# Tuning a nanobody against a Bacteroidaceae HU domain-containing protein

The target was an HU domain-containing protein from Bacteroidaceae: MLNYKLSARQNPSDREAASKVYASVVSSGHLTMEMICANIERNSTATRGDVKGVALAFANGIAKSLANGNSVYLEDLGFFRVGIKSQGSETEKTVTAANITDKYINFQPKGKIAESRSAVTYNRVGQKTIKA

The starting nanobody, numbered sequentially along its chain, was: QVQLVESGGGLVQAGGSLRLSCAASGIDADNYYVGWYRQAPGKERELVAGIILALGFTYYADSVKGRFTISRDNAKNTVYLQMNSLKPEDTAVYYCAALNLRDFNKKYWGQGTQVTVSS

Predicted starting complex, target first:
């Protein structure tokens, strides 16, 4: 279940309006790679070391591929790519790598990861008086 | 049927090199991860290095990173472990194992090859 709480906040599209009540996510916790690998070990003949080795091989390969300028698509996980931010110049003759002001990694969920959204159910935590 | 045969072990002096081979039959590159494991006397078997055959993605244990290199030749269904700068603590029986990435209940072991590093 996805826990959420209620908070009063200023309307982001109309700062002169009275505050409204919004829902926000409350984390239920986090799972580590070790915990996920232990669950897989329990349900298979693979050891925790096997599962961790496979997982880290994927992480290393994705990182190396991105560093080489490739995008990476993994069917039921997602699509990874490097993006950049650039300052403009008036002509292409004056554009150099110095115009690149930032670089970042983009991730777009695909397949099973993207489909997890439809399985989400909600659980309200905390009590708060809702204003009319 | 899946069969794995290791070769290339032997006796070598500290600082030396060996290249291990794992000849595999009955697997395809699209579905398997191959790991090299080692077991020293009185110790538990430990993962040393691994490779996802289809993608060439690799993992190394910290104790061997920078000294060992895992590689593959999918046309020959063979995985290699190049071991450089060998130390006496690398002395162990080395095993390759193949794990089916679509079914983790399908895991296969070779018989192992002895590596002995003398000081």
């Amino acid at each position: 279940m996805l826990n959420y709480k209620l908070s009063a906040r200023q309307n982001p599209s109309d700062r002169e309006a009275a505050s409204k009540v919004y829902a926000s996510v409350v984390s239920s916790g986090h799972l580590t790679m070790e915990m996920i690998c232990a669950n897989i070990e329990r349900n298979s003949t693979a050891t925790r070391g096997d599962v961790k080795g496979v997982a880290l091989a994927f992480a290393n390969g994705i990182a190396k591929s991105l560093a080489n300028g490739n995008s990476v698509y993994l069917e039921d996980l997602g699509f990874f790519r490097v993006g950049i931010k650039s300052q403009g110049s008036e002509t292409e003759k004056t554009v150099t790598a110095a115009n690149i002001t930032d670089k970042y990694i983009n991730f777009q969920p695909k397949g099973k990861i993207a489909e997890s959204r439809s399985a989400v159910t909600y659980n309200r935590v905390g009590q708060k008086t809702i204003k009319a | 049927q899946v069969q794995l045969v290791e070769s290339g072990g032997g006796l070598v002096q500290a600082g030396g090199s060996l290249r291990l081979s794992c000849a595999a039959s009955g697997i395809d590159a699209d579905n398997y991860y191959v790991g090299w494991y080692r077991q020293a006397p009185g110790k538990e078997r430990e993962l040393v290095a691994g490779i996802i055959l289809a993608l060439g993605f690799t993992y190394y244990a910290d104790s061997v990173k920078g000294r060992f290199t895992i590689s593959r030749d999918n046309a020959k269904n063979t995985v290699y472990l190049q071991m450089n700068s060998l130390k006496p603590e690398d002395t162990a029986v080395y095993y390759c194992a193949a794990l089916n990435l679509r079914d983790f209940n399908k895991k296969y072991w070779g018989q192992g090859t002895q590596v002995t590093v003398s000081s």

All structures and outcomes described here were computed predictions, and none was measured in an experiment.

## Round 1: Tyr33Ile and Thr58Tyr

With Tyr33Ile in CDR1 and Thr58Tyr in CDR2, the nanobody was predicted to bind far more weakly. Tyr33 had rested against the target's Gly53 and Val54, while Thr58's backbone hydrogen-bonded to target Asn60. The variant could not be placed reliably, and neither mutation could be blamed separately. The starting sequence remained the working design.

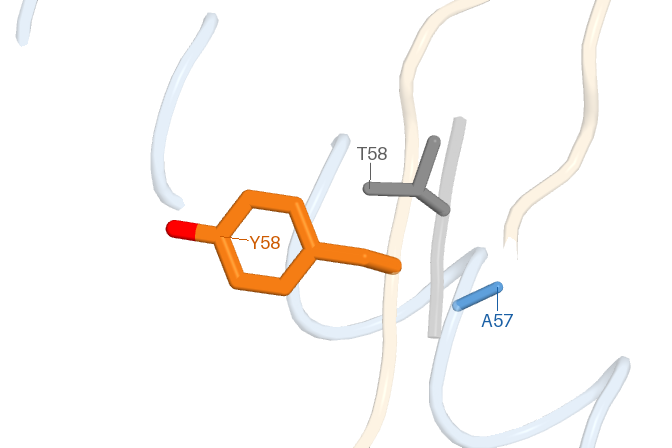
Thr58Tyr near target Ala57, with the old side chain in gray, the new one in orange and the target in blue. Here and below, any dashes link polar atoms that lie close in one sampled model; the text goes by what most predictions agree on, which may be fewer bonds.

## Round 2: Leu101His and Lys106Thr

Leu101His and Lys106Thr, both in CDR3, were together predicted to strengthen binding. Position 101 still met target Val54, and position 106 still only grazed target Thr45. Nearby, the binder's Phe104 gained packing against Val54 and a backbone-to-backbone hydrogen bond with Thr45, while its Leu99 and Lys107 stopped packing against target Ala46 and Asp50, respectively. The loop may have settled more favorably, and both mutations entered the working design.

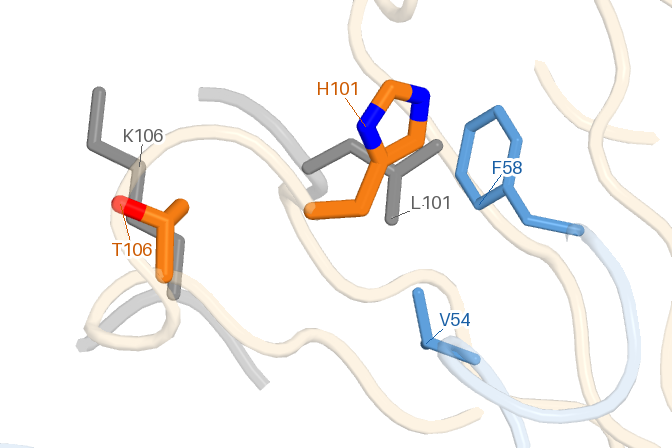
Leu101His and Lys106Thr, with target Val54 and Phe58.

## Round 3: Asp103His

The modelled interface improved with Asp103His in CDR3, which was also kept. Aspartate and histidine alike only brushed target Ser44, so the contacts did not explain the gain. Removing a negative charge from a loop that bound near the target's acidic Asp50 may have helped.

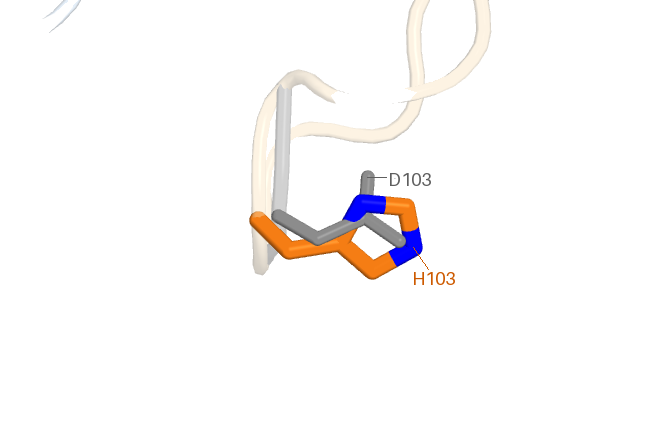
Asp103His, with no target residue close enough to draw.

## Round 4: Tyr59Leu and Phe104Met

Combining Tyr59Leu in CDR2 with Phe104Met in CDR3 was predicted to weaken binding greatly. Tyr59 had covered the target's Gly53, Leu56 and Ala57, and Phe104 had nestled among target Ile40, Ala46, Val51 and Val54. No dependable binding arrangement emerged, and the pair was dropped. Both replacements were hydrophobic, suggesting that ring shape mattered at one or both sites.

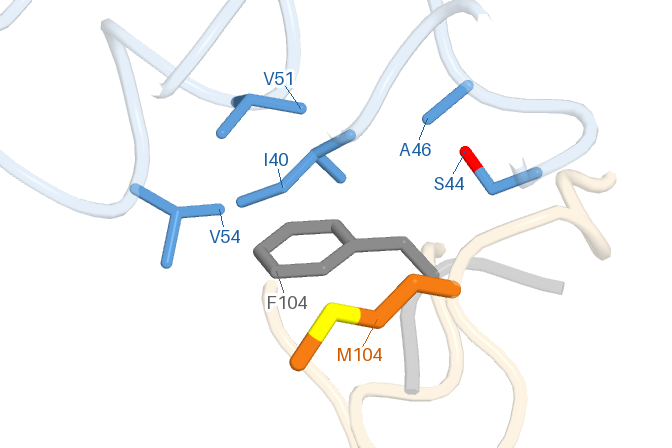
Phe104Met overlaid on the earlier pose, with target Ile40, Ser44, Ala46, Val51 and Val54.

## Round 5: Leu99Asp

Leu99Asp in CDR3 underperformed badly in silico and was discarded. In the working design, Leu99 now lay against target Asp50, whereas the variant had no trustworthy placement. Putting another carboxylate beside Asp50 plausibly replaced useful packing with charge repulsion.

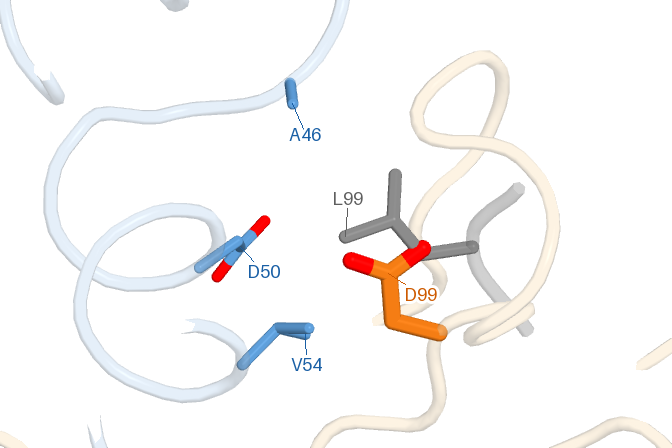
Leu99Asp, with target Ala46, Asp50 and Val54.

## Round 6: Tyr33Phe

Carrying Tyr33Phe in CDR1, the nanobody was predicted to bind more tightly. The ring lay against the target's Gly53 and Val54 before and after, so no new contact accounted for the gain. Shedding the hydroxyl perhaps suited this nonpolar stretch of helix. Phe33 joined the working design.

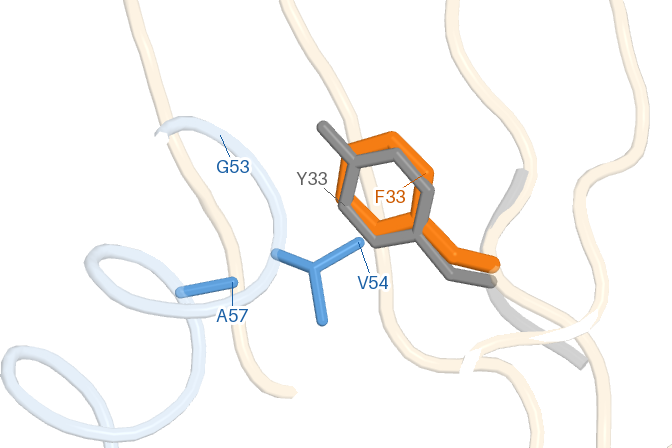
Tyr33Phe, with target Gly53, Val54 and Ala57.

## Round 7: Phe33Asn and Tyr59Phe

With Phe33Asn and Tyr59Phe, the modelled interface deteriorated sharply, and neither was kept. The original rings had together covered target Gly53, Val54, Leu56 and Ala57, but the variant found no convincing position. A small, polar asparagine seemed a poor match for that surface, although the loss of Tyr59's hydroxyl could also have contributed.

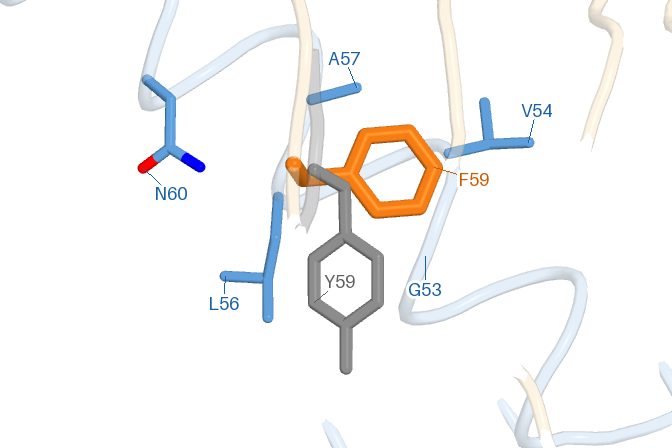
Tyr59Phe overlaid on the earlier pose, with target Gly53, Val54, Leu56, Ala57 and Asn60.

## Round 8: Phe104Ala

Phe104Ala was predicted to weaken binding severely and was set aside. Besides its hydrophobic packing, Phe104 had hydrogen-bonded through its backbone to the target loop of Ser44, Thr45 and Ala46. Alanine offered the same backbone groups, yet no reliable complex resulted, suggesting that the large side chain helped seat this part of CDR3.

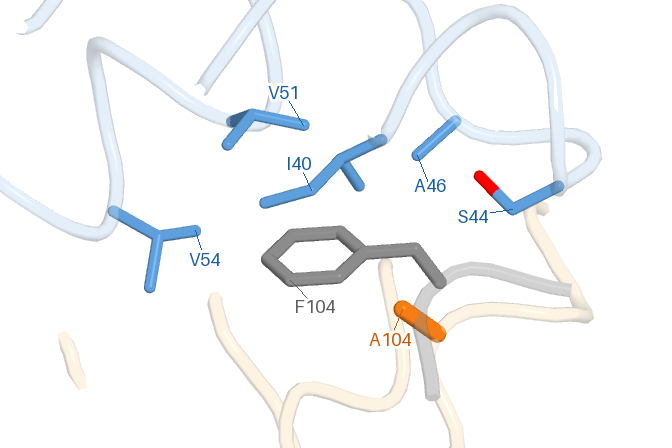
Phe104Ala, with target Ile40, Ser44, Ala46, Val51 and Val54.

## Round 9: Tyr59Leu

On its own, Tyr59Leu underperformed the working design by a wide margin in silico and was rejected. Without the tyrosine over target Gly53, Leu56 and Ala57, the nanobody's placement became uncertain. Glycine and alanine leave a helix face fairly flat, and a broad ring probably covered it better than branched leucine could.

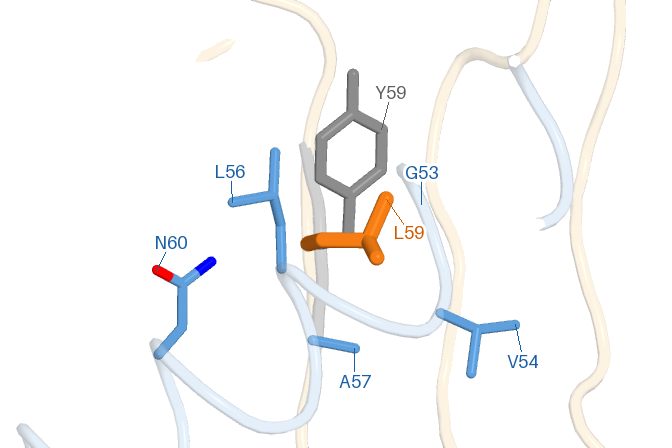
Tyr59Leu overlaid on the earlier pose, with target Gly53, Val54, Leu56, Ala57 and Asn60.

## Round 10: Thr58Val

Thr58Val in CDR2 left predicted binding essentially unchanged. The hydrogen bond to target Asn60 came from the binder's backbone and survived the swap, which probably made the threonine hydroxyl dispensable. The working design retained Thr58.

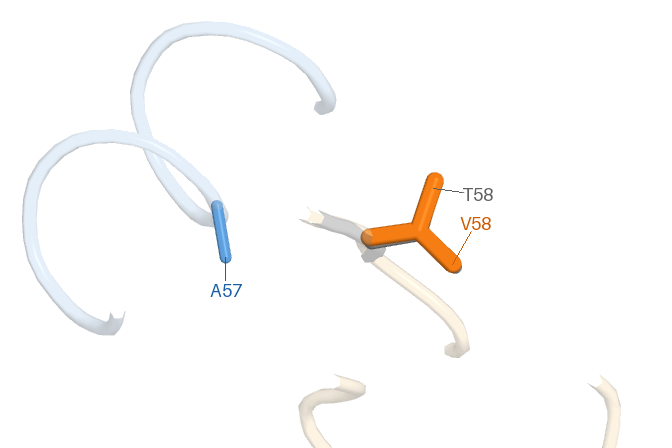
Thr58Val, with target Ala57.

## Round 11: His101Leu

After the reversion His101Leu, the nanobody was predicted to bind much more weakly. His101 by now touched both Val54 and Phe58 on the target, while leucine reached only Val54. The binder also lost the packing of Leu99 against target Asp50 and of Phe104 against Val54. New packing of its Tyr37 and Phe57 against target Asp50 and Ala57, respectively, evidently did not compensate. Histidine appeared to support the surrounding CDR3 contacts, and it stayed.

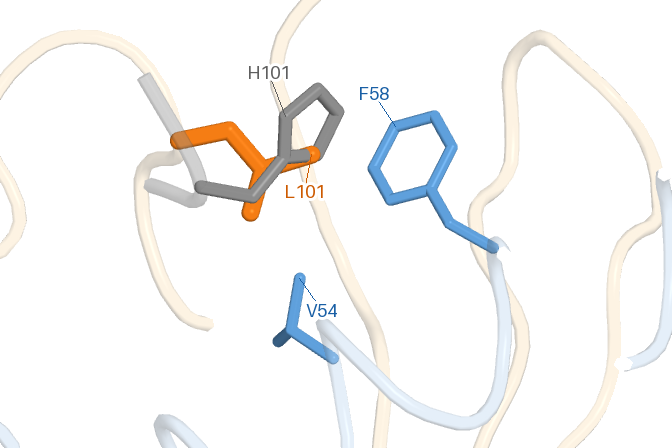
His101Leu, with target Val54 and Phe58.

## Round 12: Thr106Asn

Thr106Asn performed on a par with the working design in silico and was not adopted. Either residue merely skimmed target Thr45, consistent with a peripheral position. The binder's Phe57 picked up contact with target Ala57, to no evident benefit.

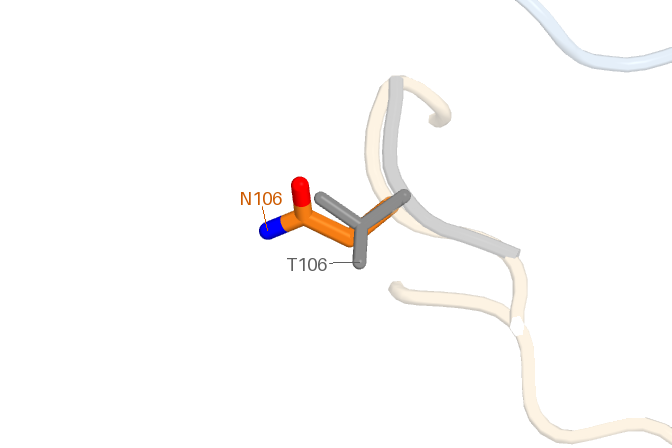
Thr106Asn, with no target residue near enough to show.

## Round 13: Phe104Leu

The modelled interface deteriorated with Phe104Leu, so phenylalanine remained. Leucine preserved the backbone hydrogen bond with target Ala46 but lost those to Ser44 and Thr45, along with the ring's hydrophobic packing. The setback was smaller than with alanine, perhaps because leucine's bulk partly stood in for the ring.

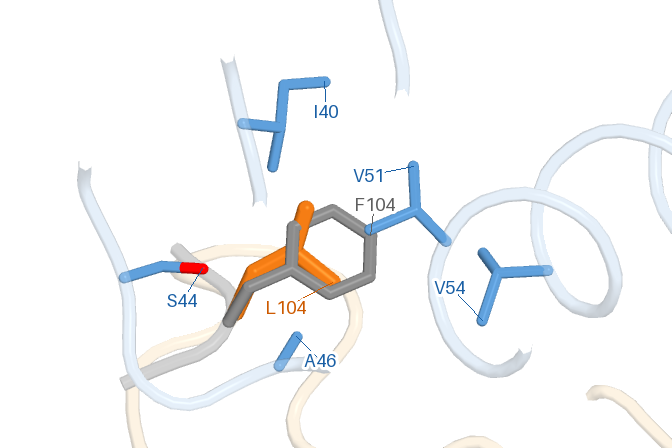
Phe104Leu, with target Ile40, Ser44, Ala46, Val51 and Val54.

## Round 14: His101Leu and His103Lys

Together, His101Leu and His103Lys were predicted to weaken binding greatly, and both were discarded. Position 101 again lost target Phe58, with the same shifts elsewhere as in round 11, and Lys103 gave up the glancing contact with target Ser44. Since His101Leu alone had caused a large drop, lysine's effect remained unclear.

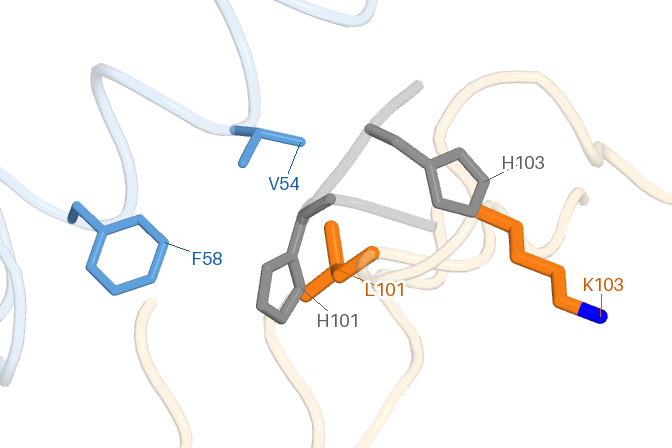
His101Leu and His103Lys, with target Val54 and Phe58.

## Round 15: Leu55Phe

Predicted binding held steady with Leu55Phe in CDR2. Phenylalanine maintained leucine's contact with target Phe58 and also reached Leu74 on a target strand. The extra hydrophobic contact brought no clear advantage, and Leu55 stayed.

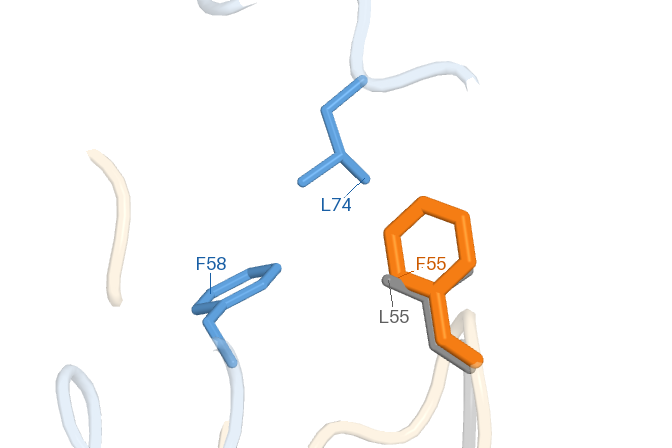
Leu55Phe, with target Phe58 and Leu74.

## Round 16: Phe104Ser

The Phe104Ser variant was predicted to bind far more weakly and went no further. It could not be positioned on the target with any assurance. Small, polar serine presumably left the hydrophobic patch of target Ile40, Ala46, Val51 and Val54 without a partner.

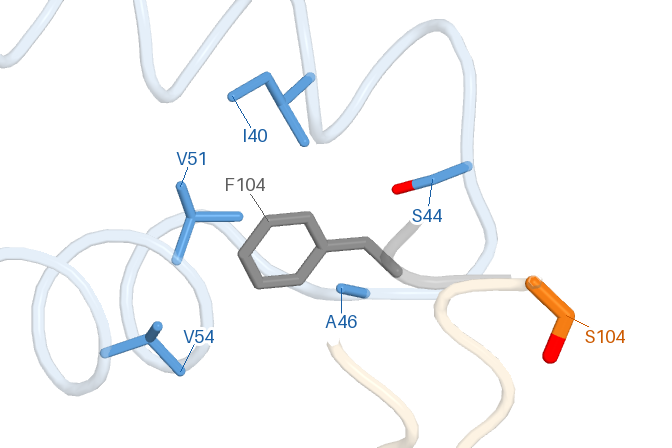
Phe104Ser overlaid on the earlier pose, with target Ile40, Ser44, Ala46, Val51 and Val54.

## Round 17: Tyr59Trp

Tyr59Trp made no appreciable difference in silico, leaving the working design as it was. Tryptophan covered target Gly53, Leu56 and Ala57 just as tyrosine had, and the binder's Phe57 gained contact with Ala57. Set against the leucine result, this supported a preference for a broad aromatic face.

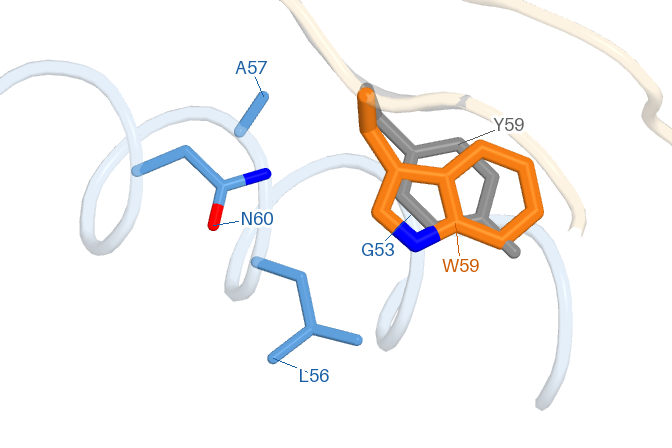
Tyr59Trp, with target Gly53, Leu56, Ala57 and Asn60.

## The final design

The best design carried Tyr33Phe, Leu101His, Asp103His and Lys106Thr. It was predicted to bind far more tightly than the starting nanobody, with moderate confidence in the modelled interface.

Its sequence was: QVQLVESGGGLVQAGGSLRLSCAASGIDADNYFVGWYRQAPGKERELVAGIILALGFTYYADSVKGRFTISRDNAKNTVYLQMNSLKPEDTAVYYCAALNHRHFNTKYWGQGTQVTVSS

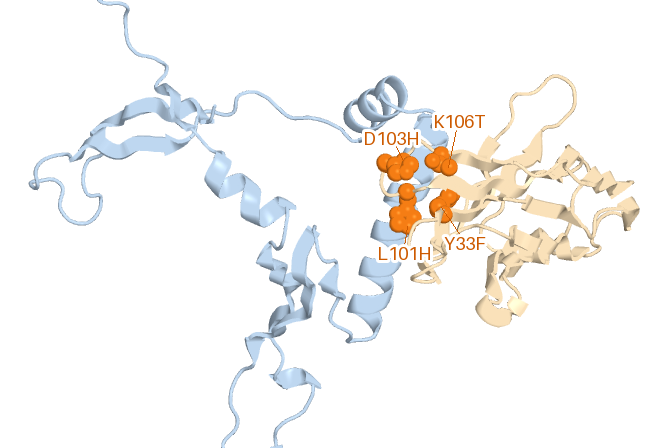
The final complex, with the target in pale blue, the binder in pale orange and side chains that differ from the start as orange spheres.

## What this target wants from a binder

The predictions favored aromatic rings against the target's nonpolar helical surfaces. Phenylalanine was the best residue tried at binder position 104, where it met target Ile40, Ala46, Val51 and Val54 while its backbone bonded to the adjoining loop. Around target Gly53, the preferred binder residues were phenylalanine at 33 and tyrosine or tryptophan at 59.

Histidine was favored over leucine at binder position 101, beside target Val54 and Phe58, and over aspartate at 103, for less obvious reasons. Target Asp50 was met by packing from the binder's Leu99, a hydrogen bond from framework Tyr37 and a salt bridge from Lys107, though the last two were never varied. Binder positions 55, 58 and 106 tolerated conservative swaps.

The predictions argued against an acidic residue at binder position 99, leucine at 59, 101 or 104, and a small side chain at 104.